Minibinder design against a BRCT domain-containing protein

The target is a BRCT domain-containing protein from Metamycoplasma equirhinis, possibly represented here by just one domain. The site is a largely helical surface mixing hydrophobic, polar and charged side chains. All structures and binding effects below are computed, and none is measured.

Target sequence: MYKHKEELEKISNMGKKFIEKLLNNIEEVKNISFHKTLYSLGIKHIGIRASKLISKEVNSFKELINYDSNQFINIVDIGPKSVESLITYLEKNKEFLFYLDEYLNYEQKENKTNKLENLIFVITGTLSKPRNYFEKDIENNGGKISNSVSKKTSYLLCGENPGSKLIEAQKYNIKVIDKNEFKKFLEK

Starting binder, 67 residues in three helices: DEEEEEEEQIEQLADRLARMIKKFGPSDAIRIIHKAYQQFKENGFSYEQMEAFIDELEEELEERERQ

A model of the two together, with the target as the first chain:
Amino acid sequence: MYKHKEELEKISNMGKKFIEKLLNNIEEVKNISFHKTLYSLGIKHIGIRASKLISKEVNSFKELINYDSNQFINIVDIGPKSVESLITYLEKNKEFLFYLDEYLNYEQKENKTNKLENLIFVITGTLSKPRNYFEKDIENNGGKISNSVSKKTSYLLCGENPGSKLIEAQKYNIKVIDKNEFKKFLEK
Amino acid sequence: DEEEEEEEQIEQLADRLARMIKKFGPSDAIRIIHKAYQQFKENGFSYEQMEAFIDELEEELEERERQ
Repeated sequence: MYKHKEELEKISNMGKKFIEKLLNNIEEVKNISFHKTLYSLGIKHIGIRASKLISKEVNSFKELINYDSNQFINIVDIGPKSVESLITYLEKNKEFLFYLDEYLNYEQKENKTNKLENLIFVITGTLSKPRNYFEKDIENNGGKISNSVSKKTSYLLCGENPGSKLIEAQKYNIKVIDKNEFKKFLEK
Repeated sequence: DEEEEEEEQIEQLADRLARMIKKFGPSDAIRIIHKAYQQFKENGFSYEQMEAFIDELEEELEERERQ
């Protein structure tokens, strides 16, 4: 009776010590954003897009676990399989997720600026740095990114060898900027 | 003595994983920590089993980097 229980308790204590030691030694993860943390868990049907959408509603796993399951349906573009996978994962992994909340300092979007608030950007072509670098700058300063040009598009951030998106931007009379002009927005 | 030996083994494995995480970067760090936690929770602590798991994970990450 108690032998099996004692063995399980000992194993859990060793796991706790192991995770705590590991988390205490890792400086690189302590200041990672919540959506990247959520994505890194590899939850079935929860990709980077779903992780970002969830991160708009909650800022920690404690908040996510306490989030009303009926409200998950109201999160745009998250289907029933994704919700089911998320809930199942949260129920099985509460202890680990609480450790993450305890040891990580999630980055805050507001630690930059809102200089690009209400602006919608489309990125095209090859830029001097990875596209994700510019996407992060836009989002951290309050801007939004779209994959397609529309009349709602504020600017097209255009690198080398742009495709049809440049033609579409010209058709809709959307302002086209390069990386240097983009940097000037952030300097103000 | 046995408890002291187990803590030393935990520290050695945690230090090895920390060095591996620095090698592959922070985007993989949470995945590595999670997989290690799952391995430990499902199979219990055994220095040999955890060491073999870490070896396999490191090889997997190195192969991924080459692609």

Each mutant carries swaps in the binder and is compared with the parent sequence, the best design so far.

Mutant 1. What does Glu2Lys do? Glu2, in binder helix 1, only grazes target Lys10. Prediction: The score is essentially unchanged. Lys2 makes no lasting target contact, so this peripheral position seems to tolerate charge reversal.

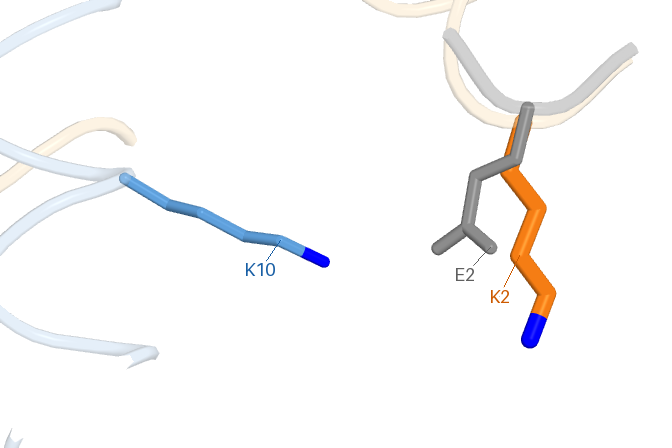
Glu2Lys near target Lys10, with the old side chain gray, the new one orange and the target's residues blue. The close-ups each come from a single predicted structure, whose polar contacts are dashed; the text goes by what most predictions agree on, which may be fewer bonds.

Mutant 2. How do Ile10Ser and Ala29Thr fare? Ile10 in helix 1 rests on target Met14, Lys17 and Phe18, and Ala29 in helix 2 on target Val29. Prediction: The calculation disfavors the pair. Ser10 merely brushes Met14, while Thr29 adds target Ile26. Lost hydrophobic packing at position 10 is a plausible cause, though neither swap is tested alone.

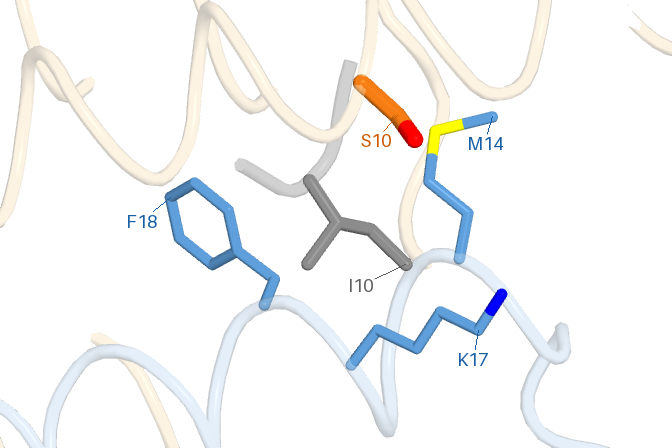
Ile10Ser with target Met14, Lys17 and Phe18.

Mutant 3. What follows from Leu17Arg with Ile30Thr? Leu17 in helix 1 contacts target Phe18 and Leu22; Ile30 in helix 2 contacts target Val29, Thr37 and Ser40. Prediction: This mutant is far inferior by the score and cannot be placed reliably on the target. Both swaps put polar groups into hydrophobic packing, so either could be responsible.

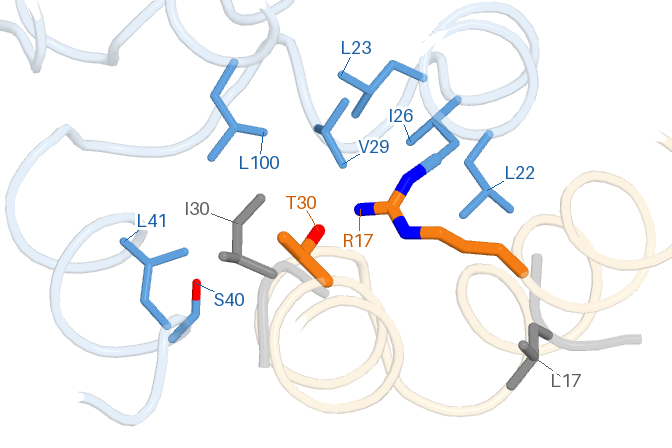
Leu17Arg and Ile30Thr among target Leu22, Leu23, Ile26, Val29, Ser40, Leu41 and Leu100.

Mutant 4. What about Glu3Leu with Tyr37Leu? Glu3 in helix 1 skims target Lys17. Tyr37 in helix 2 lies against target Ile19 and Phe96 and hydrogen-bonds to Glu95. Prediction: The swaps are predicted to impair binding. The bound arrangement becomes uncertain, perhaps because leucine has neither tyrosine's ring nor its hydroxyl.

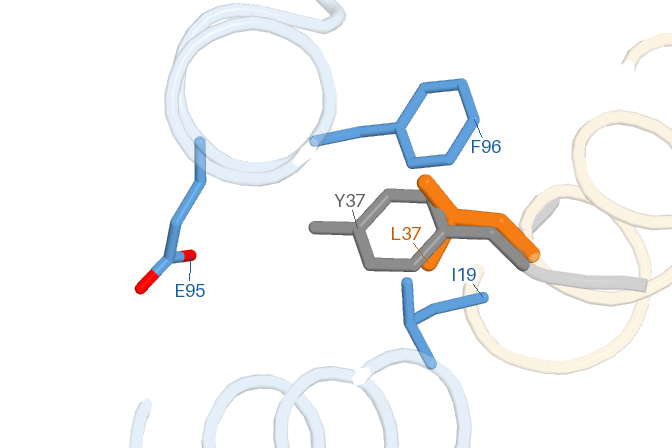
Tyr37Leu with target Ile19, Glu95 and Phe96.

Mutant 5. How does Tyr37Ser with Gln38Arg compare? Tyr37 has the contacts just described, and its neighbor Gln38 hardly reaches target Asn93. Prediction: The mutant is inferior by the score. Ser37 still touches target Ile19 and Phe96 but loses the Glu95 hydrogen bond, and Arg38 finds no steady partner. Both Tyr37 replacements point to a need for a long polar aromatic, although each comes with another swap.

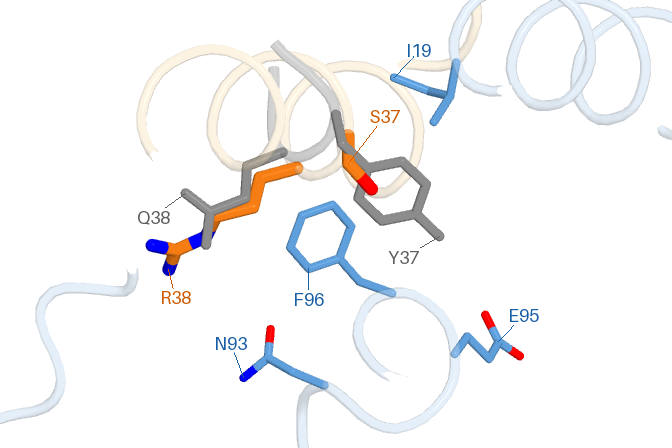
Tyr37Ser and Gln38Arg with target Ile19, Asn93, Glu95 and Phe96.

Mutant 6. What is the effect of Glu11Asn and His34Gln? Glu11 in helix 1 packs and forms a salt bridge with target Lys21. His34 in helix 2 meets target Leu41, Tyr89 and Phe96, hydrogen-bonding to Tyr89. Prediction: The calculation shows no real preference. Asn11 scarcely touches Lys21, and Gln34 keeps only Leu41 and Phe96, suggesting that the salt bridge and hydrogen bond are dispensable.

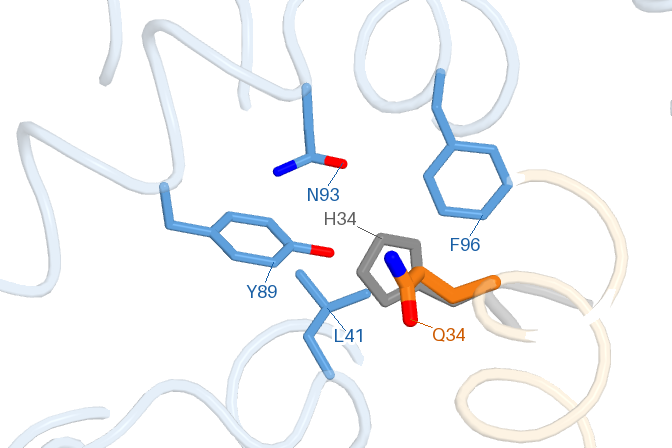
His34Gln with target Leu41, Tyr89, Asn93 and Phe96.

Mutant 7. How do Glu11Trp and Phe45Asn fare? Glu11 pairs with target Lys21, and Phe45, in a binder loop, leans on target Met14. Prediction: The score stays about level. Trp11 spreads over target Lys17, Phe18 and Lys21, while Asn45 leaves Met14 and grazes target Ile11. The gain and loss may cancel, or both may be minor.

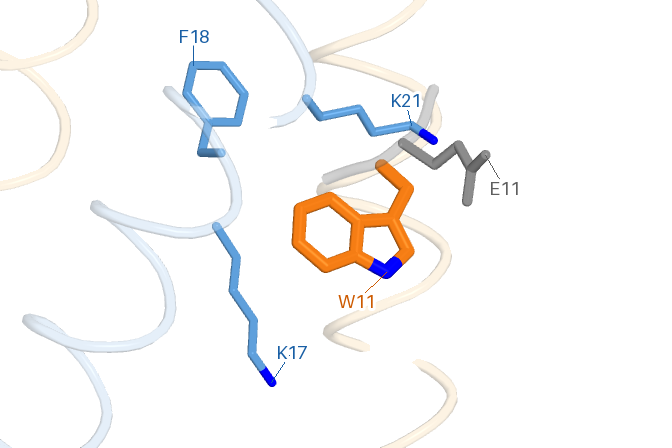
Glu11Trp with target Lys17, Phe18 and Lys21.

Mutant 8. What happens with Ile10Asp and Asp15Glu? In helix 1, Ile10 covers target Met14, Lys17 and Phe18, and Asp15 hydrogen-bonds to target Asn25. Prediction: The calculation strongly disfavors this pair, and no trustworthy complex emerges. Burying a charge against Met14 and Phe18 is the likelier problem, consistent with the serine result at position 10.

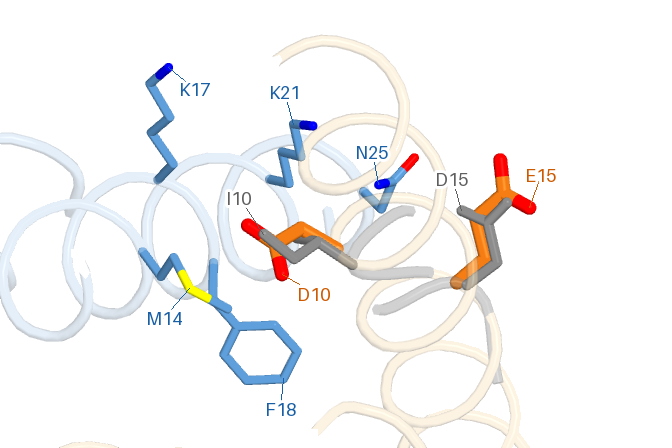
Ile10Asp and Asp15Glu with target Met14, Lys17, Phe18, Lys21 and Asn25.

Mutant 9. What does Arg31Tyr do? Arg31 in helix 2 lightly touches target Tyr39, Ser40 and Gly42. Prediction: Binding is expected to stay much the same. Tyr31 only brushes Ser40, so the ring apparently finds little to pack against at this edge.

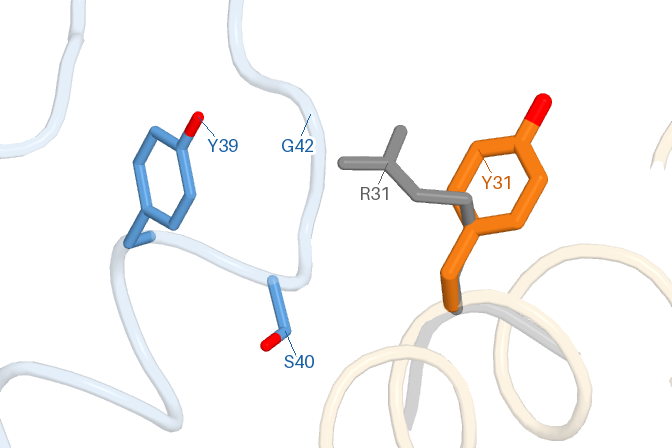
Arg31Tyr near target Tyr39, Ser40 and Gly42.

Mutant 10. What about Ala18Leu with His34Ile? Ala18 in helix 1 just reaches target Leu22, Asn25 and Ile26; His34 sits against target Leu41, Tyr89 and Phe96. Prediction: The swaps are predicted to impair binding. Leu18 presses on target Lys21, Leu22, Asn25 and Ile26, while Ile34 contacts target Ser40 and Leu41, leaving both aromatics. Binder Ile33 also loses Phe96. Crowding at 18 or weaker coverage of Phe96 could explain the result.

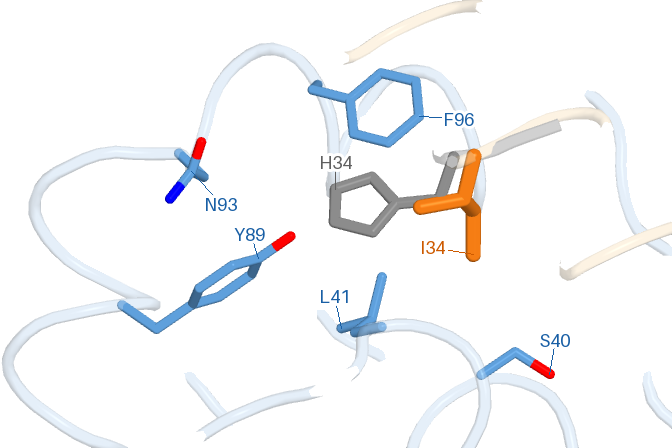
His34Ile with target Ser40, Leu41, Tyr89, Asn93 and Phe96.

Mutant 11. How does Leu17Gln compare? Leu17 nestles against target Phe18 and Leu22. Prediction: By the score, the mutant is inferior. Its position on the target is unresolved. This lone swap suggests that the patch needs a nonpolar partner, in keeping with the earlier arginine result.

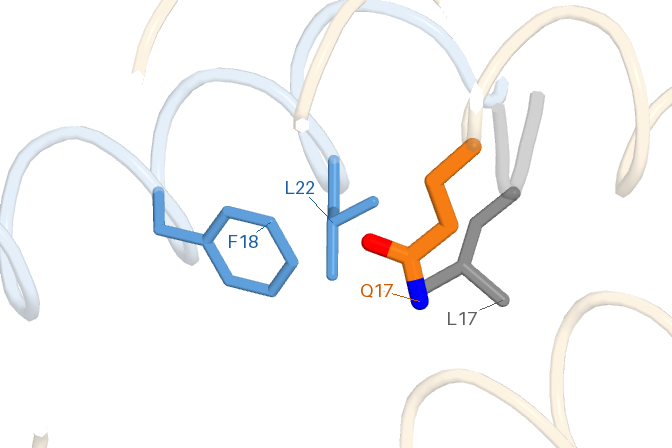
Leu17Gln with target Phe18 and Leu22.

Mutant 12. What follows from Glu7Asp? Glu7 in helix 1 forms a salt bridge with target Lys17. Prediction: Mutant and parent sequence score about equally. Asp7 keeps the bridge, probably because the flexible lysine accommodates a shorter acid.

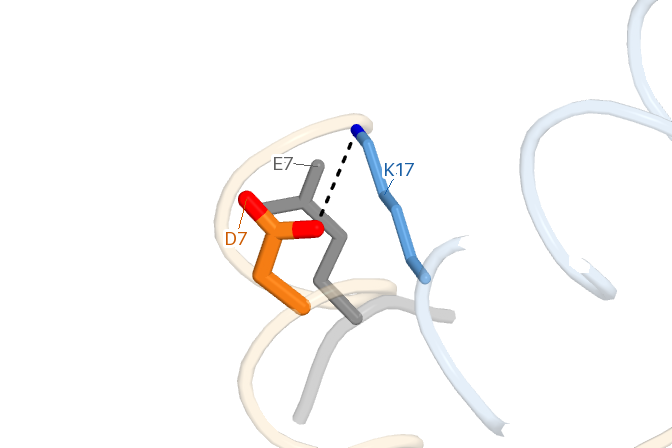
Glu7Asp with target Lys17.

Mutant 13. How do Lys22Arg and Ala29His fare? Binder Lys22 in helix 1 grazes target Glu28, and Ala29 touches target Val29. Prediction: The calculation favors this mutant, which becomes the parent sequence. Arg22 hydrogen-bonds to the backbone of target Asn25, and His29 extends across target Ile26, Glu28 and Val29. Either the hydrogen bond or the wider packing could account for the gain.

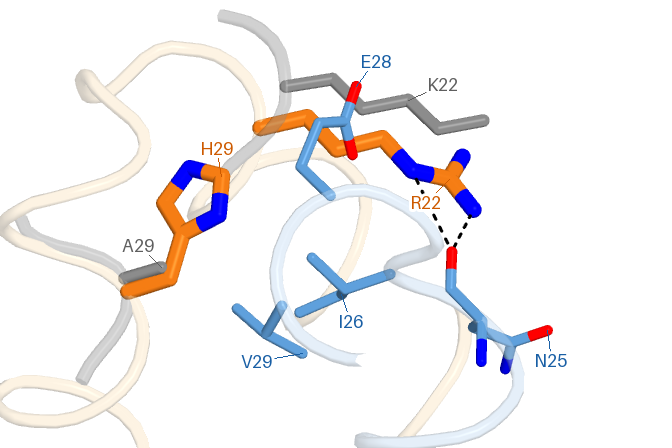
Lys22Arg and Ala29His with target Asn25, Ile26, Glu28 and Val29, the old binder laid onto the new pose.

Mutant 14. What does Ala14Val do? Ala14 in helix 1 faces target Phe18, Lys21 and Leu22. Prediction: The swap is predicted to improve binding and is carried forward. Val14 keeps those contacts and adds target Asn25, while binder Glu7 gains a salt bridge to target Lys21. Valine probably fills space that alanine leaves empty.

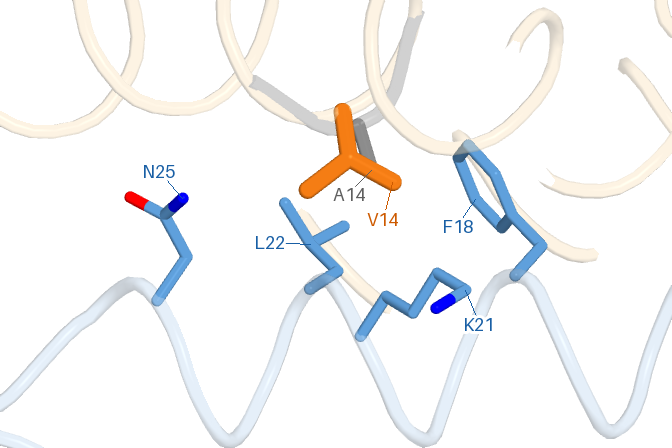
Ala14Val with target Phe18, Lys21, Leu22 and Asn25.

Mutant 15. What is the effect of Ile30Met? Ile30 now lies among target Val29, Ser40, Leu41 and Leu100. Prediction: There is no clear change in score, and Ile30 stays. Met30 touches the same residues, suggesting that the pocket accepts more than one hydrophobic shape.

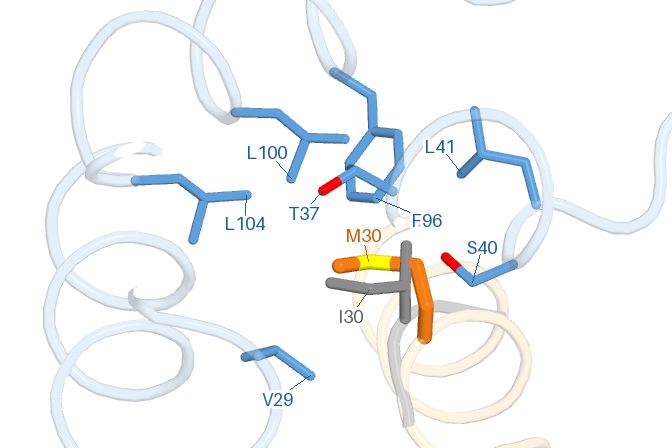
Ile30Met among target Val29, Thr37, Ser40, Leu41, Phe96, Leu100 and Leu104.

Mutant 16. What happens with His34Gln and Lys41Met? In helix 2, His34 now hydrogen-bonds to target Tyr89 and Asn93 and packs against them and Phe96. Lys41 forms a salt bridge with target Glu95. Prediction: The mutant is superior by the score, and both swaps join the parent sequence. Gln34 retains the Asn93 hydrogen bond and Phe96 contact, Met41 only skims target Ile11, Ser12, Gly15 and Glu95, and binder Arg22 gains a salt bridge to target Glu28. These contacts do not clearly explain the gain, and an earlier pair containing His34Gln was neutral.

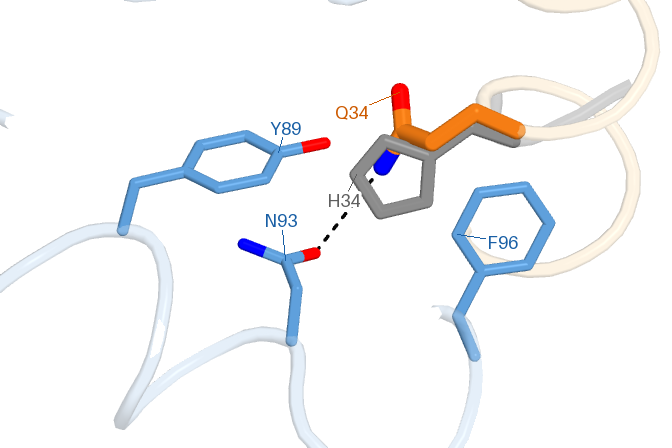
His34Gln with target Tyr89, Asn93 and Phe96.

Mutant 17. How does Ile30Thr compare? In this parent sequence, Ile30 rests on target Val29 and Leu100. Prediction: The swap is predicted to impair binding severely, leaving no dependable pose. Since methionine is tolerated, threonine is probably too small or too polar for the pocket.

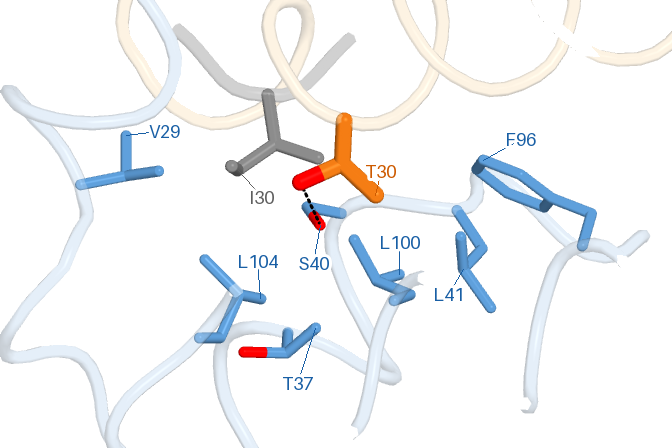
Ile30Thr among target Val29, Thr37, Ser40, Leu41, Phe96, Leu100 and Leu104.

The best design is mutant 16, carrying Ala14Val, Lys22Arg, Ala29His, His34Gln and Lys41Met. It is far superior to the start by the score, and its interface is modelled with confidence.

Final sequence: DEEEEEEEQIEQLVDRLARMIRKFGPSDHIRIIQKAYQQFMENGFSYEQMEAFIDELEEELEERERQ

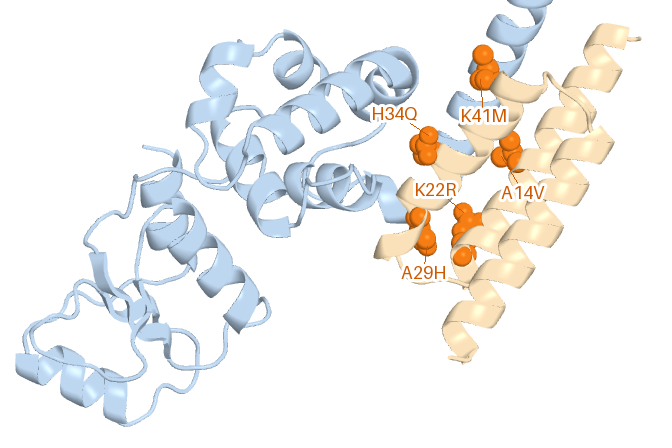
The final complex, with the target pale blue, the binder pale orange and side chains that differ from the start as orange spheres.

For this target, the predictions favor hydrophobic coverage from two binder helices. On helix 1, Ile10, Val14 and Leu17 together cover target Met14, Phe18 and Leu22, with valine preferred to alanine at 14. On helix 2, position 30 needs a sizeable nonpolar side chain, such as isoleucine or methionine, against target Val29 and Leu100. Binder Ile33, never varied, sits against target Leu22, Leu23, Ile26 and Phe96, and Tyr37 appears suited to spanning target Ile19 and Phe96 while hydrogen-bonding to Glu95.

Around this core, the calculation favors binder Arg22 with His29 near target Asn25 to Val29, and Gln34 with Met41, each as a pair. Binder positions 2, 11 and 31 look permissive, and either acid serves at 7. The predictions argue against polar or charged side chains at 17, threonine at 30 and Leu18 combined with Ile34. Less certainly, they also disfavor polar residues at 10 and smaller ones at 37.